# Tuning an antibody Fv against a PemK-like protein

The starting design is an antibody Fv that sits across strands and loops of a bacterial PemK-like family protein, touching it with both chains. Every structure and binding effect described here is computed, not measured.

Target sequence: MMSEPYPTFSLVRVPFPFTDRTTMKRRPALVVSAPHFQSNSGHLVLAMVTSATKSSWPLDWSIQELEGTGLPKPCMVRLKLFSLDERLILNGLGALAKSDRIGVAECLRQLLPLQ

Starting design: VH: EVQLVESGGGLVQPGGSLRLSCAASGFTFSNHYMNWVRQAPGKGLEWVGEIKAKNKGGTTHYAESVKGRFTISRDDSKNSLYLQMNSLKTEDTAVYYCARVEEIEIFWIRSAVVLDPWGQGTTVTVSS VL: DIVMTQTPLSLSVTPGQPASISCKSSQSLEFMGEDNELNWVLQKPGQSPQRLIYEASNRASGVPDRFSGSGSGTDFTLKISRVEAEDVGVYYCMQLDGPTTFGQGTKLEIK

The two are predicted to dock like this:
């Protein structure tokens, strides 16, 4: 039985380099796909989450509110987007606060010229 | 070839001012955070401050020991980094290095940050 | 600020023998139990610092394989399997999370 799909802007832990669940490197990632995409395809689209960013990488979003996210320290959302089979998600961590959801959504709009 | 060349060091009396420059070449200067690091004679390395890349607002952060006295600035059109030092003290005597913040990709989504390269340094002596 | 503490502060080593330098941080440098945000730099006599190891264990380009880094959390080690004359200088551990901080340095000399 498949678990409930992850809501958009959930934080999850994923294996790195994302080939299977036995990989020892585990990373936080942000769900940016809609729950119905996961339900219909068995996949999620995710954004990178990192603490180690001192670069000109465009459209990074600095997470303002850590409560409820499951992150141990201040992090950034980086729009290095990737898809992943839902079976490779290790566990949920939490979700972004409303203000951060708005910020990331604007960064995504700038990345993807949606009308 | 990536290069950083500091200049502007010299002898100055306590309470004086000095402006250091760091000329950058071989890379897109405006895309990088830049650091100043100093080394007092016979001592270890001490971070002075950092300035962010242009598209991150170019804001600055300083070590507590220099906050309010030192100002980091950049001129991306001249590929140059500056350190304005005011109200100099004898403990500011050091070799001053500029260093580029470089981001290294470990695997396709993981990034690490280092200081590379470092300039050759310029010497500041604060004495009566 | 994260305090970085190196031991020993000075080493005198016979050429061809191993050397080991310890670095301890006042706070964990792990991110999510996986990454260790610790760097090593070398300052040779009369030169500016140059990068050596990043992310605790990755050799920078051009660094000989006799150099290795290890450790996690708050405890890190730099090892040189066979010290050569060109390895003399001062070794610093450092971290870049927030305000950059350096260890005190470890001076390596040939005996």
């Amino acid at each position: 039985m498949m678990s409930e799909p992850y809501p958009t802007f959930s934080l999850v832990r994923v294996p790195f380099p994302f080939t299977d669940r036995t990989t020892m490197k585990r990373r936080p990632a942000l769900v940016v796909s809609a729950p119905h995409f996961q339900s219909n395809s068995g996949h999620l689209v995710l954004a990178m989450v990192t603490s180690a960013t001192k670069s000109s990488w465009p459209l990074d979003w600095s997470i303002q509110e850590l409560e409820g996210t499951g992150l141990p320290k201040p992090c950034m959302v980086r729009l290095k987007l990737f898809s992943l089979d839902e079976r490779l998600i290790l566990n949920g961590l939490g979700a972004l606060a409303k203000s951060d959801r708005i910020g990331v959504a604007e960064c995504l709009r700038q990345l993807l010229p949606l009308q | 070839e990536v290069q950083l060349v500091e200049s502007g060091g010299g002898l100055v009396q306590p309470g004086g001012s000095l402006r250091l420059s760091c000329a950058a070449s071989g890379f897109t200067f405006s895309n990088h955070y830049m650091n100043w690091v100093r080394q007092a004679p016979g001592k270890g390395l001490e971070w002075v401050g950092e300035i962010k890349a242009k598209n991150k607002g170019g804001t600055t952060h300083y070590a507590e020991s220099v906050k309010g006295r030192f100002t980091i600035s950049r001129d991306d059109s001249k590929n140059s980094l500056y350190l304005q030092m005011n109200s100099l003290k004898t403990e500011d005597t050091a070799v001053y290095y500029c260093a580029r913040v470089e981001e290294i990709e470990i695997f396709w989504i993981r990034s690490a940050v280092v200081l590379d390269p470092w300039g050759q340094g310029t010497t500041v002596t604060v004495s009566s | 600020d994260i305090v970085m503490t190196q031991t020993p502060l000075s080493l005198s080593v016979t050429p061809g023998q191993p050397a080991s330098i310890s670095c301890k941080s006042s706070q964990s440098l792990e991110f999510m139990g996986e990454d260790n945000e610790l760097n090593w730099v070398l300052q040779k006599p009369g030169q500016s610092p140059q990068r050596l190891i990043y992310e605790a264990s990755n050799r920078a380009s051009g660094v000989p394989d006799r150099f290795s880094g290890s450790g996690s959390g708050t405890d890190f080690t730099l090892k040189i399997s066979r010290v050569e004359a060109e390895d003399v200088g001062v070794y610093y551990c450092m971290q870049l999370d927030g305000p950059t901080t350096f260890g005190q340095g470890t001076k390596l000399e040939i005996k």

Numbering is sequential along each chain. The heavy chain gathers around the target loop from K54 to W57, while its long CDR-H3 reaches target R78, K80, F16, F82 and R27. On the light chain, CDR-L1 sets hydrophobic side chains against target P28 and acidic ones against target K25, R26, R27 and K73.

## Heavy K56→H

What happens when histidine replaces this CDR-H2 lysine? Predicted affinity falls, and the starting design stays in place.

The lysine rests against target S56, hydrogen-bonds to the backbone of target W57 and forms a salt bridge with target D60. Histidine still reaches all of these, but only touches D60. Being shorter and mostly neutral, it probably cannot make up for the lost charge pair.

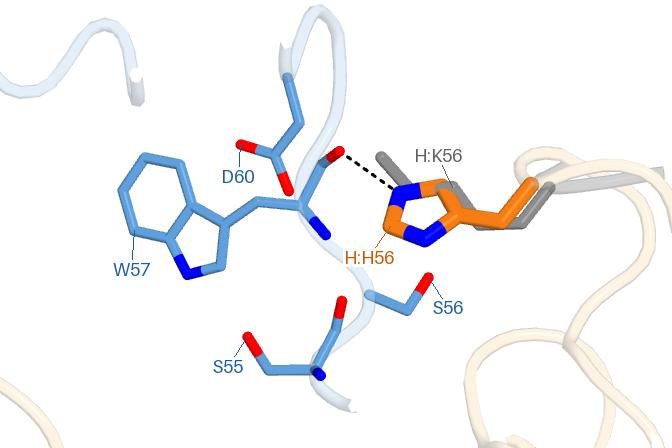
Heavy K56→H beside target S56, W57 and D60, with the old side chain in gray, the new one in orange and target residues in blue. The close-ups each come from a single predicted structure, whose polar contacts are dashed; the description keeps to bonds found in a majority of the models.

## Heavy I109→Y

How does a tyrosine fare in place of this CDR-H3 isoleucine? It raises predicted affinity, giving the best design so far.

Isoleucine lies against target F16 and F82. Tyrosine keeps F16 and trades F82 for target R27 and M48. A broad ring with a polar tip may suit this mixed surface, since it can lie against both hydrophobic groups and arginine.

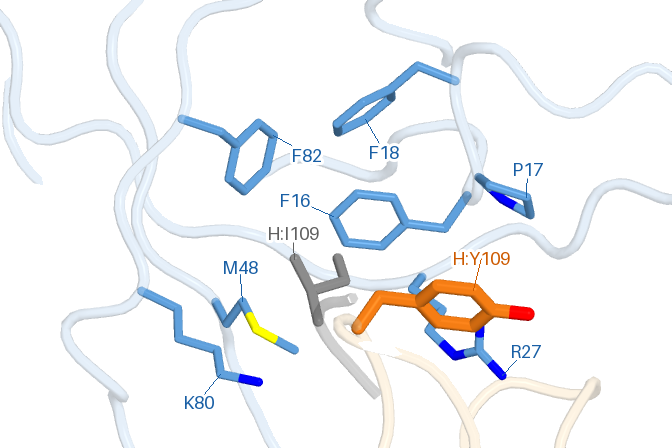
Heavy I109→Y among target F16, R27, M48 and F82.

## Heavy E105→D

Does it matter if this CDR-H3 acid is one carbon shorter? Predicted affinity falls sharply, so the glutamate stays.

Heavy E105 forms a salt bridge with target K80, whereas aspartate hardly reaches that lysine. The charge is unchanged, which suggests that the length needed to deliver it is what counts.

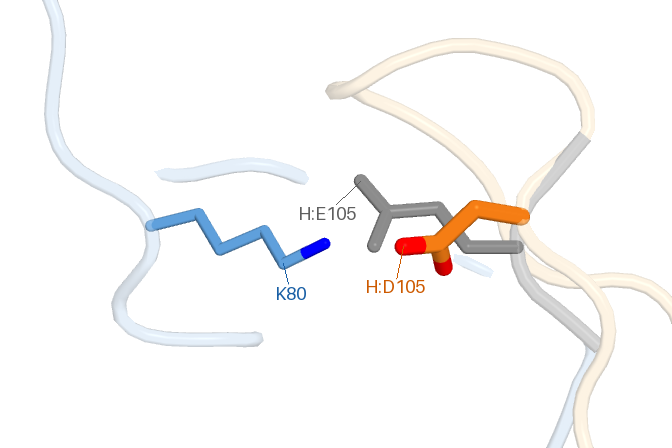
Heavy E105→D with target K80.

## Light E37→T

What does a threonine do at this CDR-L1 position? The design loses predicted affinity and is set aside.

The glutamate hydrogen-bonds to target S51 and pairs with target K73. Threonine, short and uncharged, makes no lasting contact with the target. Light E34 also shifts its salt bridging from target R26 toward R27, so the cost may extend along the loop.

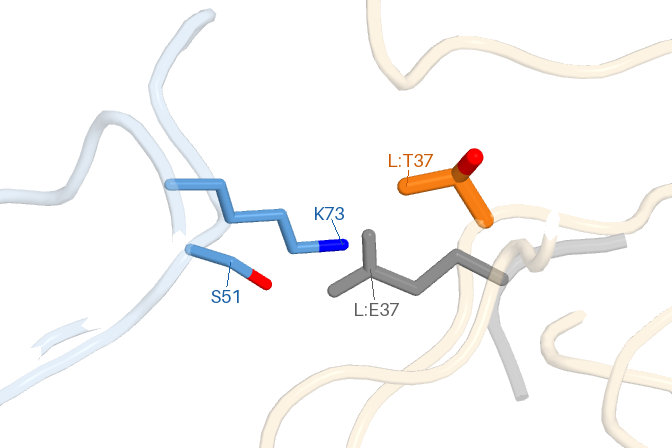
Light E37→T with target S51 and K73.

## Heavy R110→P

What follows when proline replaces this CDR-H3 arginine? Predicted affinity rises, and the mutation joins heavy Y109 in the best design so far.

The arginine hydrogen-bonds to target S51, but also presses its positive charge close to target R27. Proline instead nestles against target T50 and hydrogen-bonds to it through the backbone. Relief from repulsion is a likely reason for the gain, and the ring may also steady the loop.

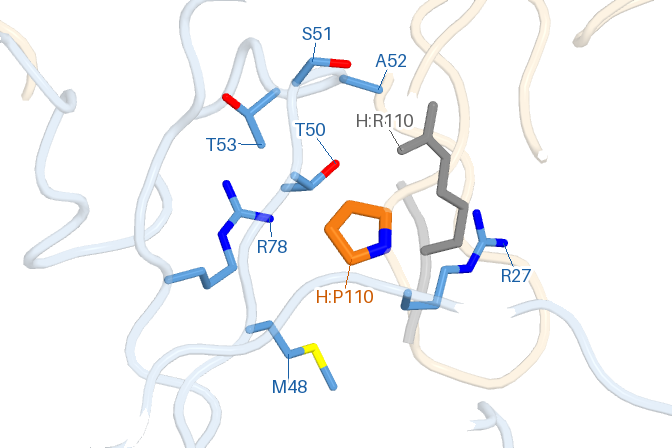
Heavy R110→P near target R27, T50 and S51.

## Light E37→T with heavy P110 in place

How does the same threonine behave now that CDR-H3 has changed? Predicted affinity falls steeply, and light E37 is kept.

Again the hydrogen bond to target S51 and the salt bridge to target K73 disappear. Heavy W108 and Y109 pick up hydrophobic contacts elsewhere, apparently without compensating. A loss in both backgrounds strengthens the case for glutamate here.

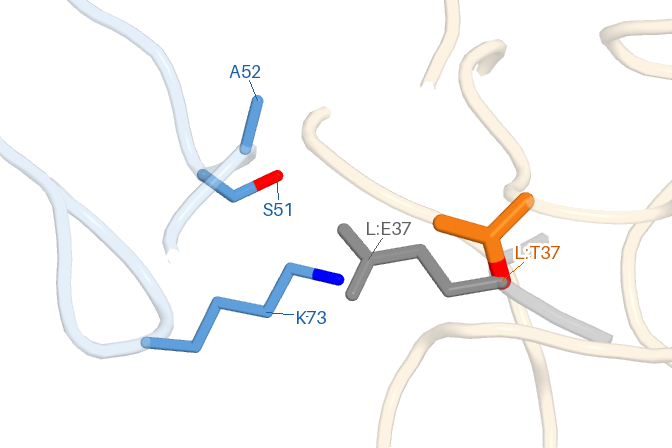
Light E37→T with target S51, A52 and K73.

## Heavy S30→L, heavy V101→D and light E55→Q

What is the joint effect of these mutations in CDR-H1, CDR-H3 and CDR-L2? There is a large fall in predicted affinity, and none is carried forward.

Beforehand, heavy V101 lies against target K54, while heavy S30 only grazes target S56 and light E55 only grazes target K25. The new design cannot be placed reliably on the target, so its contacts offer no explanation. Aspartate might look like a natural partner for K54, though burying a charge can be costly. No single mutation can be blamed.

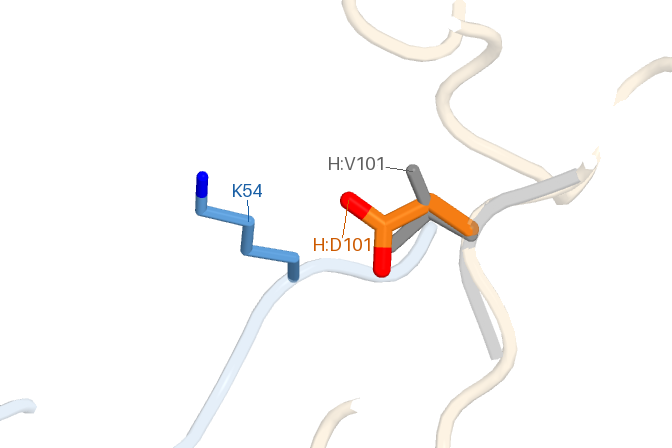
Heavy V101→D with target K54, the variant laid onto the earlier design's pose.

## Heavy S111→Y

What comes of exchanging this small CDR-H3 serine for tyrosine? Predicted affinity goes down, so the serine remains.

Serine hydrogen-bonds to target R27. Tyrosine leans on R27 and bonds to target K25 instead. Other contacts shift too: heavy W108 gains some packing, but heavy E103 loses its hydrogen bond to the backbone of target S55, and heavy Y109 leaves target V49. The extra bulk may unsettle the loop's fit.

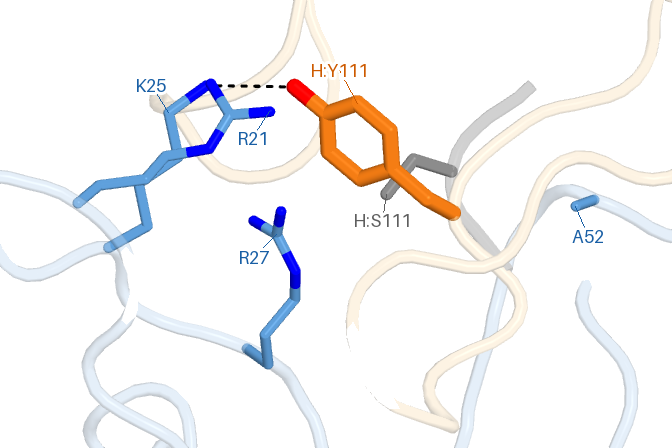
Heavy S111→Y near target K25 and R27.

## Light E34→S

How does the design respond to serine at this CDR-L1 site? Its predicted affinity falls a long way, and the mutation is dropped.

The glutamate lies along target K25 and R26, makes backbone-mediated hydrogen bonds with them and forms a salt bridge with R26. Serine merely brushes them. It seems to lack both the reach and the charge for this basic strand.

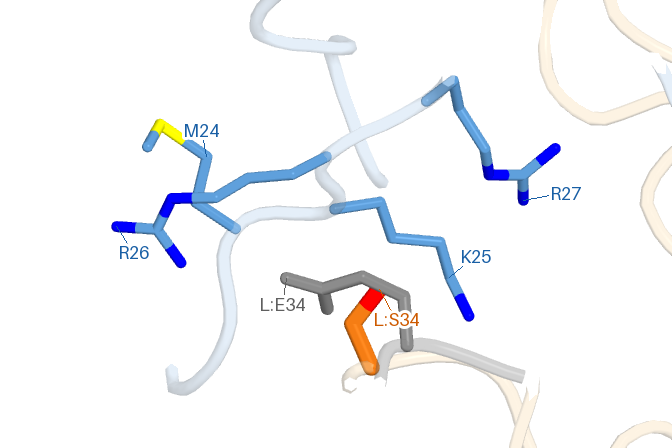
Light E34→S beside target K25 and R26.

## Heavy N31→F, heavy I106→D and light A60→F

What happens with phenylalanines in CDR-H1 and CDR-L2 and an aspartate in CDR-H3? Predicted affinity rises, and all three enter the best design so far.

Heavy F31 gives up the asparagine's side-chain hydrogen bond to target S56 but keeps the backbone bonds and the packing. Heavy D106 forms a salt bridge with target R27, where isoleucine had no stable contact, while heavy S111 loses its bond to R27. Light position 60 has no steady hold on the target before or after. The new charge pair is a plausible source of the gain, but the mutations are not tested separately.

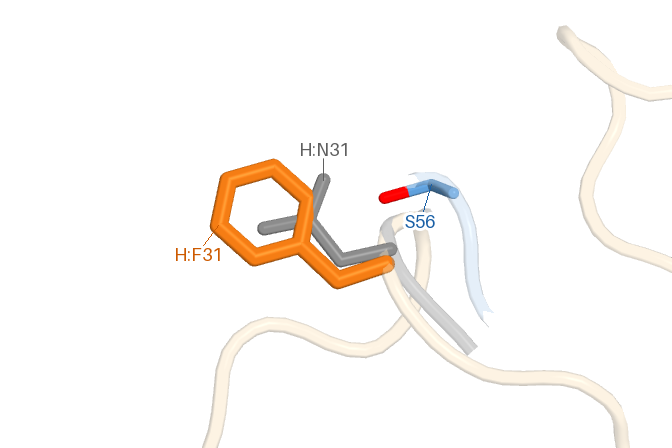
Heavy N31→F with target S56.

## Heavy V101→K

What if this CDR-H3 valine becomes lysine? A sharp fall in predicted affinity follows, and valine is retained.

Either side chain touches target K54, but with lysine present, heavy E50 no longer packs against K54. A long, positive side chain probably crowds and repels the target's lysine. The earlier design containing heavy D101 also fared poorly, which fits a preference for a compact, neutral residue without proving it.

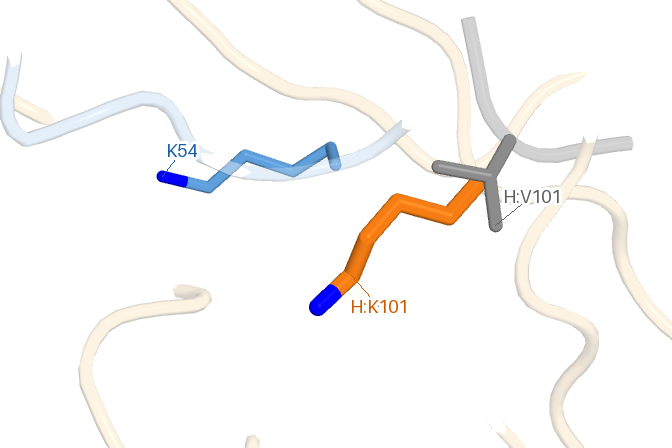
Heavy V101→K with target K54.

## Light E34→R

What does reversing the charge at this CDR-L1 position do? Predicted affinity falls far below that of the best design so far, which stands.

Arginine hydrogen-bonds to the backbone of target M24, but gives up the glutamate's contacts with target K25 and R26. Those positive neighbors likely push it away, so length alone does not appear to be enough.

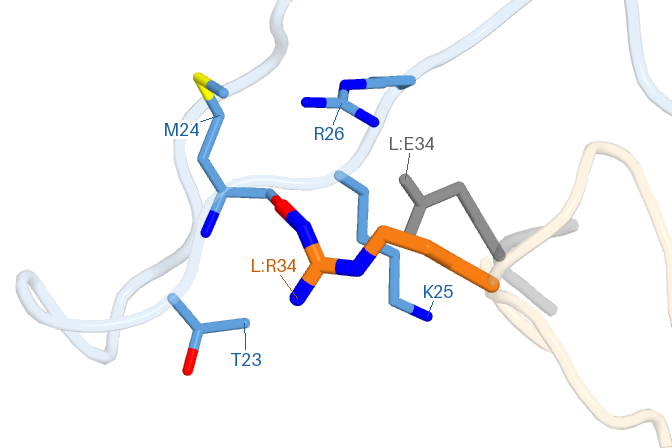
Light E34→R near target M24, K25 and R26.

## Heavy W108→G

What is the effect of removing this CDR-H3 side chain altogether? Predicted affinity holds about level, and the tryptophan stays.

Glycine loses the ring's contact with target F16 but keeps the backbone hydrogen bond to target K80. The backbone may matter more than the ring here: a large side chain at an interface does not always contribute much.

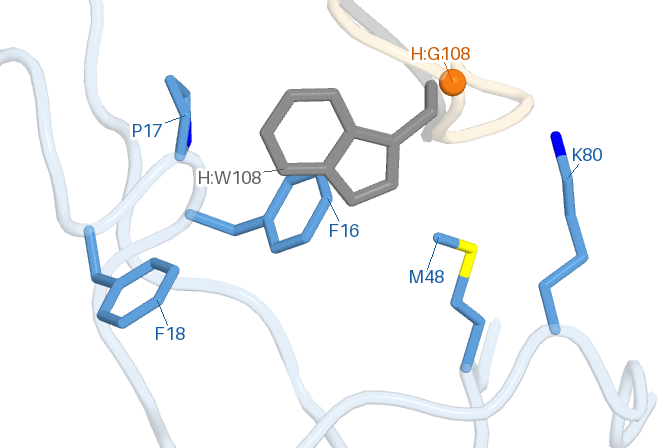
Heavy W108→G near target F16 and K80.

## Light E34→S with heavy F31, heavy D106 and light F60 in place

How does serine fare in this newer background? Predicted affinity falls, though by less than before, and light E34 is kept.

This time serine stays against target K25 and hydrogen-bonds to the backbone of target R26, which may soften the loss. The salt bridge to R26 is still missing, as it is with every replacement tried here.

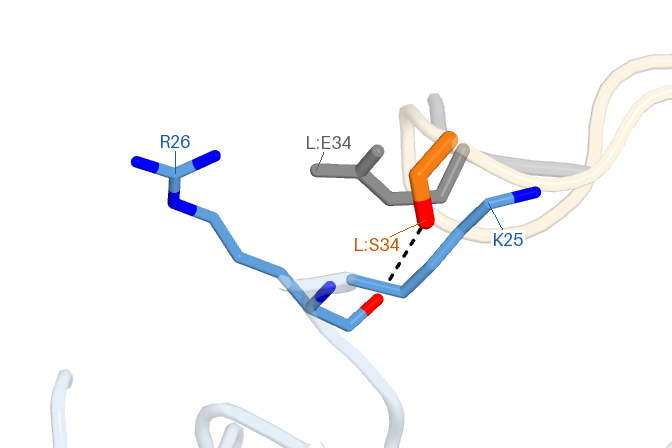
Light E34→S with target K25 and R26.

## Heavy E103→R

What happens when arginine takes the place of this CDR-H3 glutamate? The mutation lowers predicted affinity and is not adopted.

The glutamate runs along target T53, K54 and S55, hydrogen-bonding to that loop and pairing with target R78. Arginine keeps a hydrogen bond to S55 but loses the bonds to the loop's backbone and brings a positive charge near R78. Turning attraction into repulsion probably contributes to the loss.

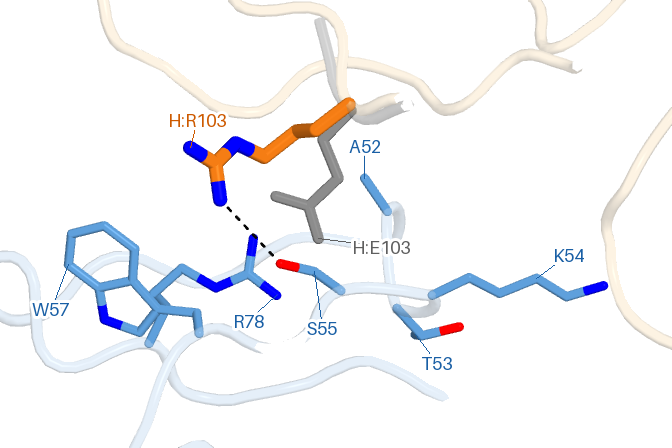
Heavy E103→R among target T53, K54, S55 and R78.

## Heavy E50→H, heavy V113→L and light G33→A

How do these mutations in CDR-H2, CDR-H3 and CDR-L1 work out together? Predicted affinity falls heavily, and all are discarded.

Heavy E50 forms a salt bridge with target K54, which histidine scarcely contacts. Heavy L113 keeps the valine's packing against target A52 and K54 but loses target T53. Light position 33 makes no persistent target contact either way. The lost salt bridge is the likeliest cause, although this design does not isolate it.

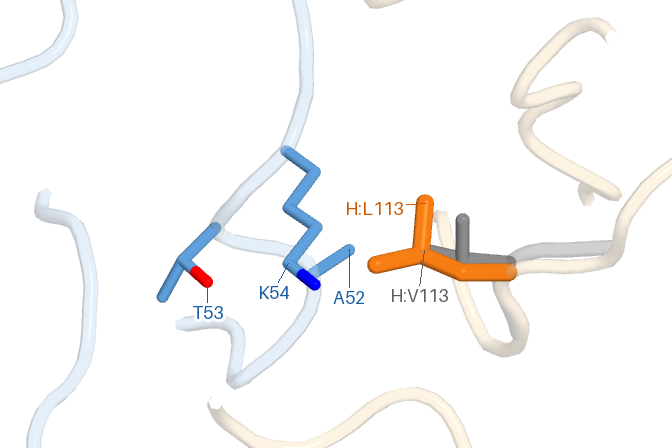
Heavy V113→L with target A52, T53 and K54.

## The resulting design and what this target wants

The best design overall carries heavy N31→F, I106→D, I109→Y and R110→P, together with light A60→F. Its predicted affinity is far above that of the start, and its interface is modelled with confidence.

Final design: VH: EVQLVESGGGLVQPGGSLRLSCAASGFTFSFHYMNWVRQAPGKGLEWVGEIKAKNKGGTTHYAESVKGRFTISRDDSKNSLYLQMNSLKTEDTAVYYCARVEEIEDFWYPSAVVLDPWGQGTTVTVSS VL: DIVMTQTPLSLSVTPGQPASISCKSSQSLEFMGEDNELNWVLQKPGQSPQRLIYEASNRFSGVPDRFSGSGSGTDFTLKISRVEAEDVGVYYCMQLDGPTTFGQGTKLEIK

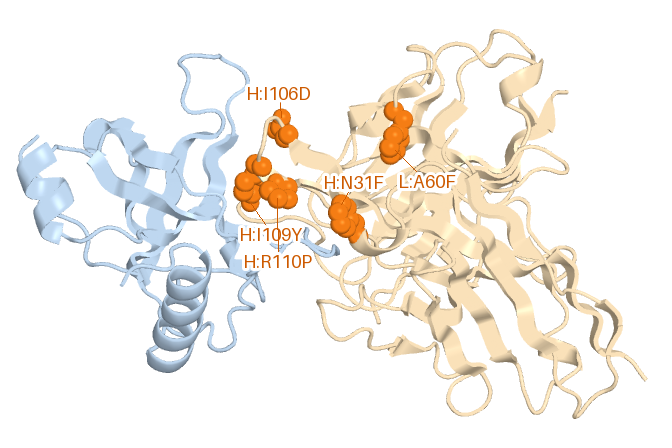
The whole final complex, with the target in pale blue, the binder in pale orange and the side chains that differ from the start as orange spheres.

The predictions chiefly favor acidic side chains that can reach the target's basic residues: heavy E103 for target R78, heavy E105 for target K80, light E34 for target R26 and light E37 for target K73. Heavy E50 at target K54 and heavy D106 at target R27 fit the same pattern, though their evidence comes only from combined mutations.

Between these charge pairs, the predictions favor a compact, neutral valine at heavy 101 beside target K54, a small serine at heavy 111, tyrosine at heavy 109 against target F16 and R27, and proline at heavy 110 against target T50. Heavy 108 appears able to do without its ring. They disfavor positive charges near target R26, R27, K54 or R78, shortened or neutralized acids at the salt bridges, and histidine in place of heavy K56, whose positive charge has an acidic partner in target D60.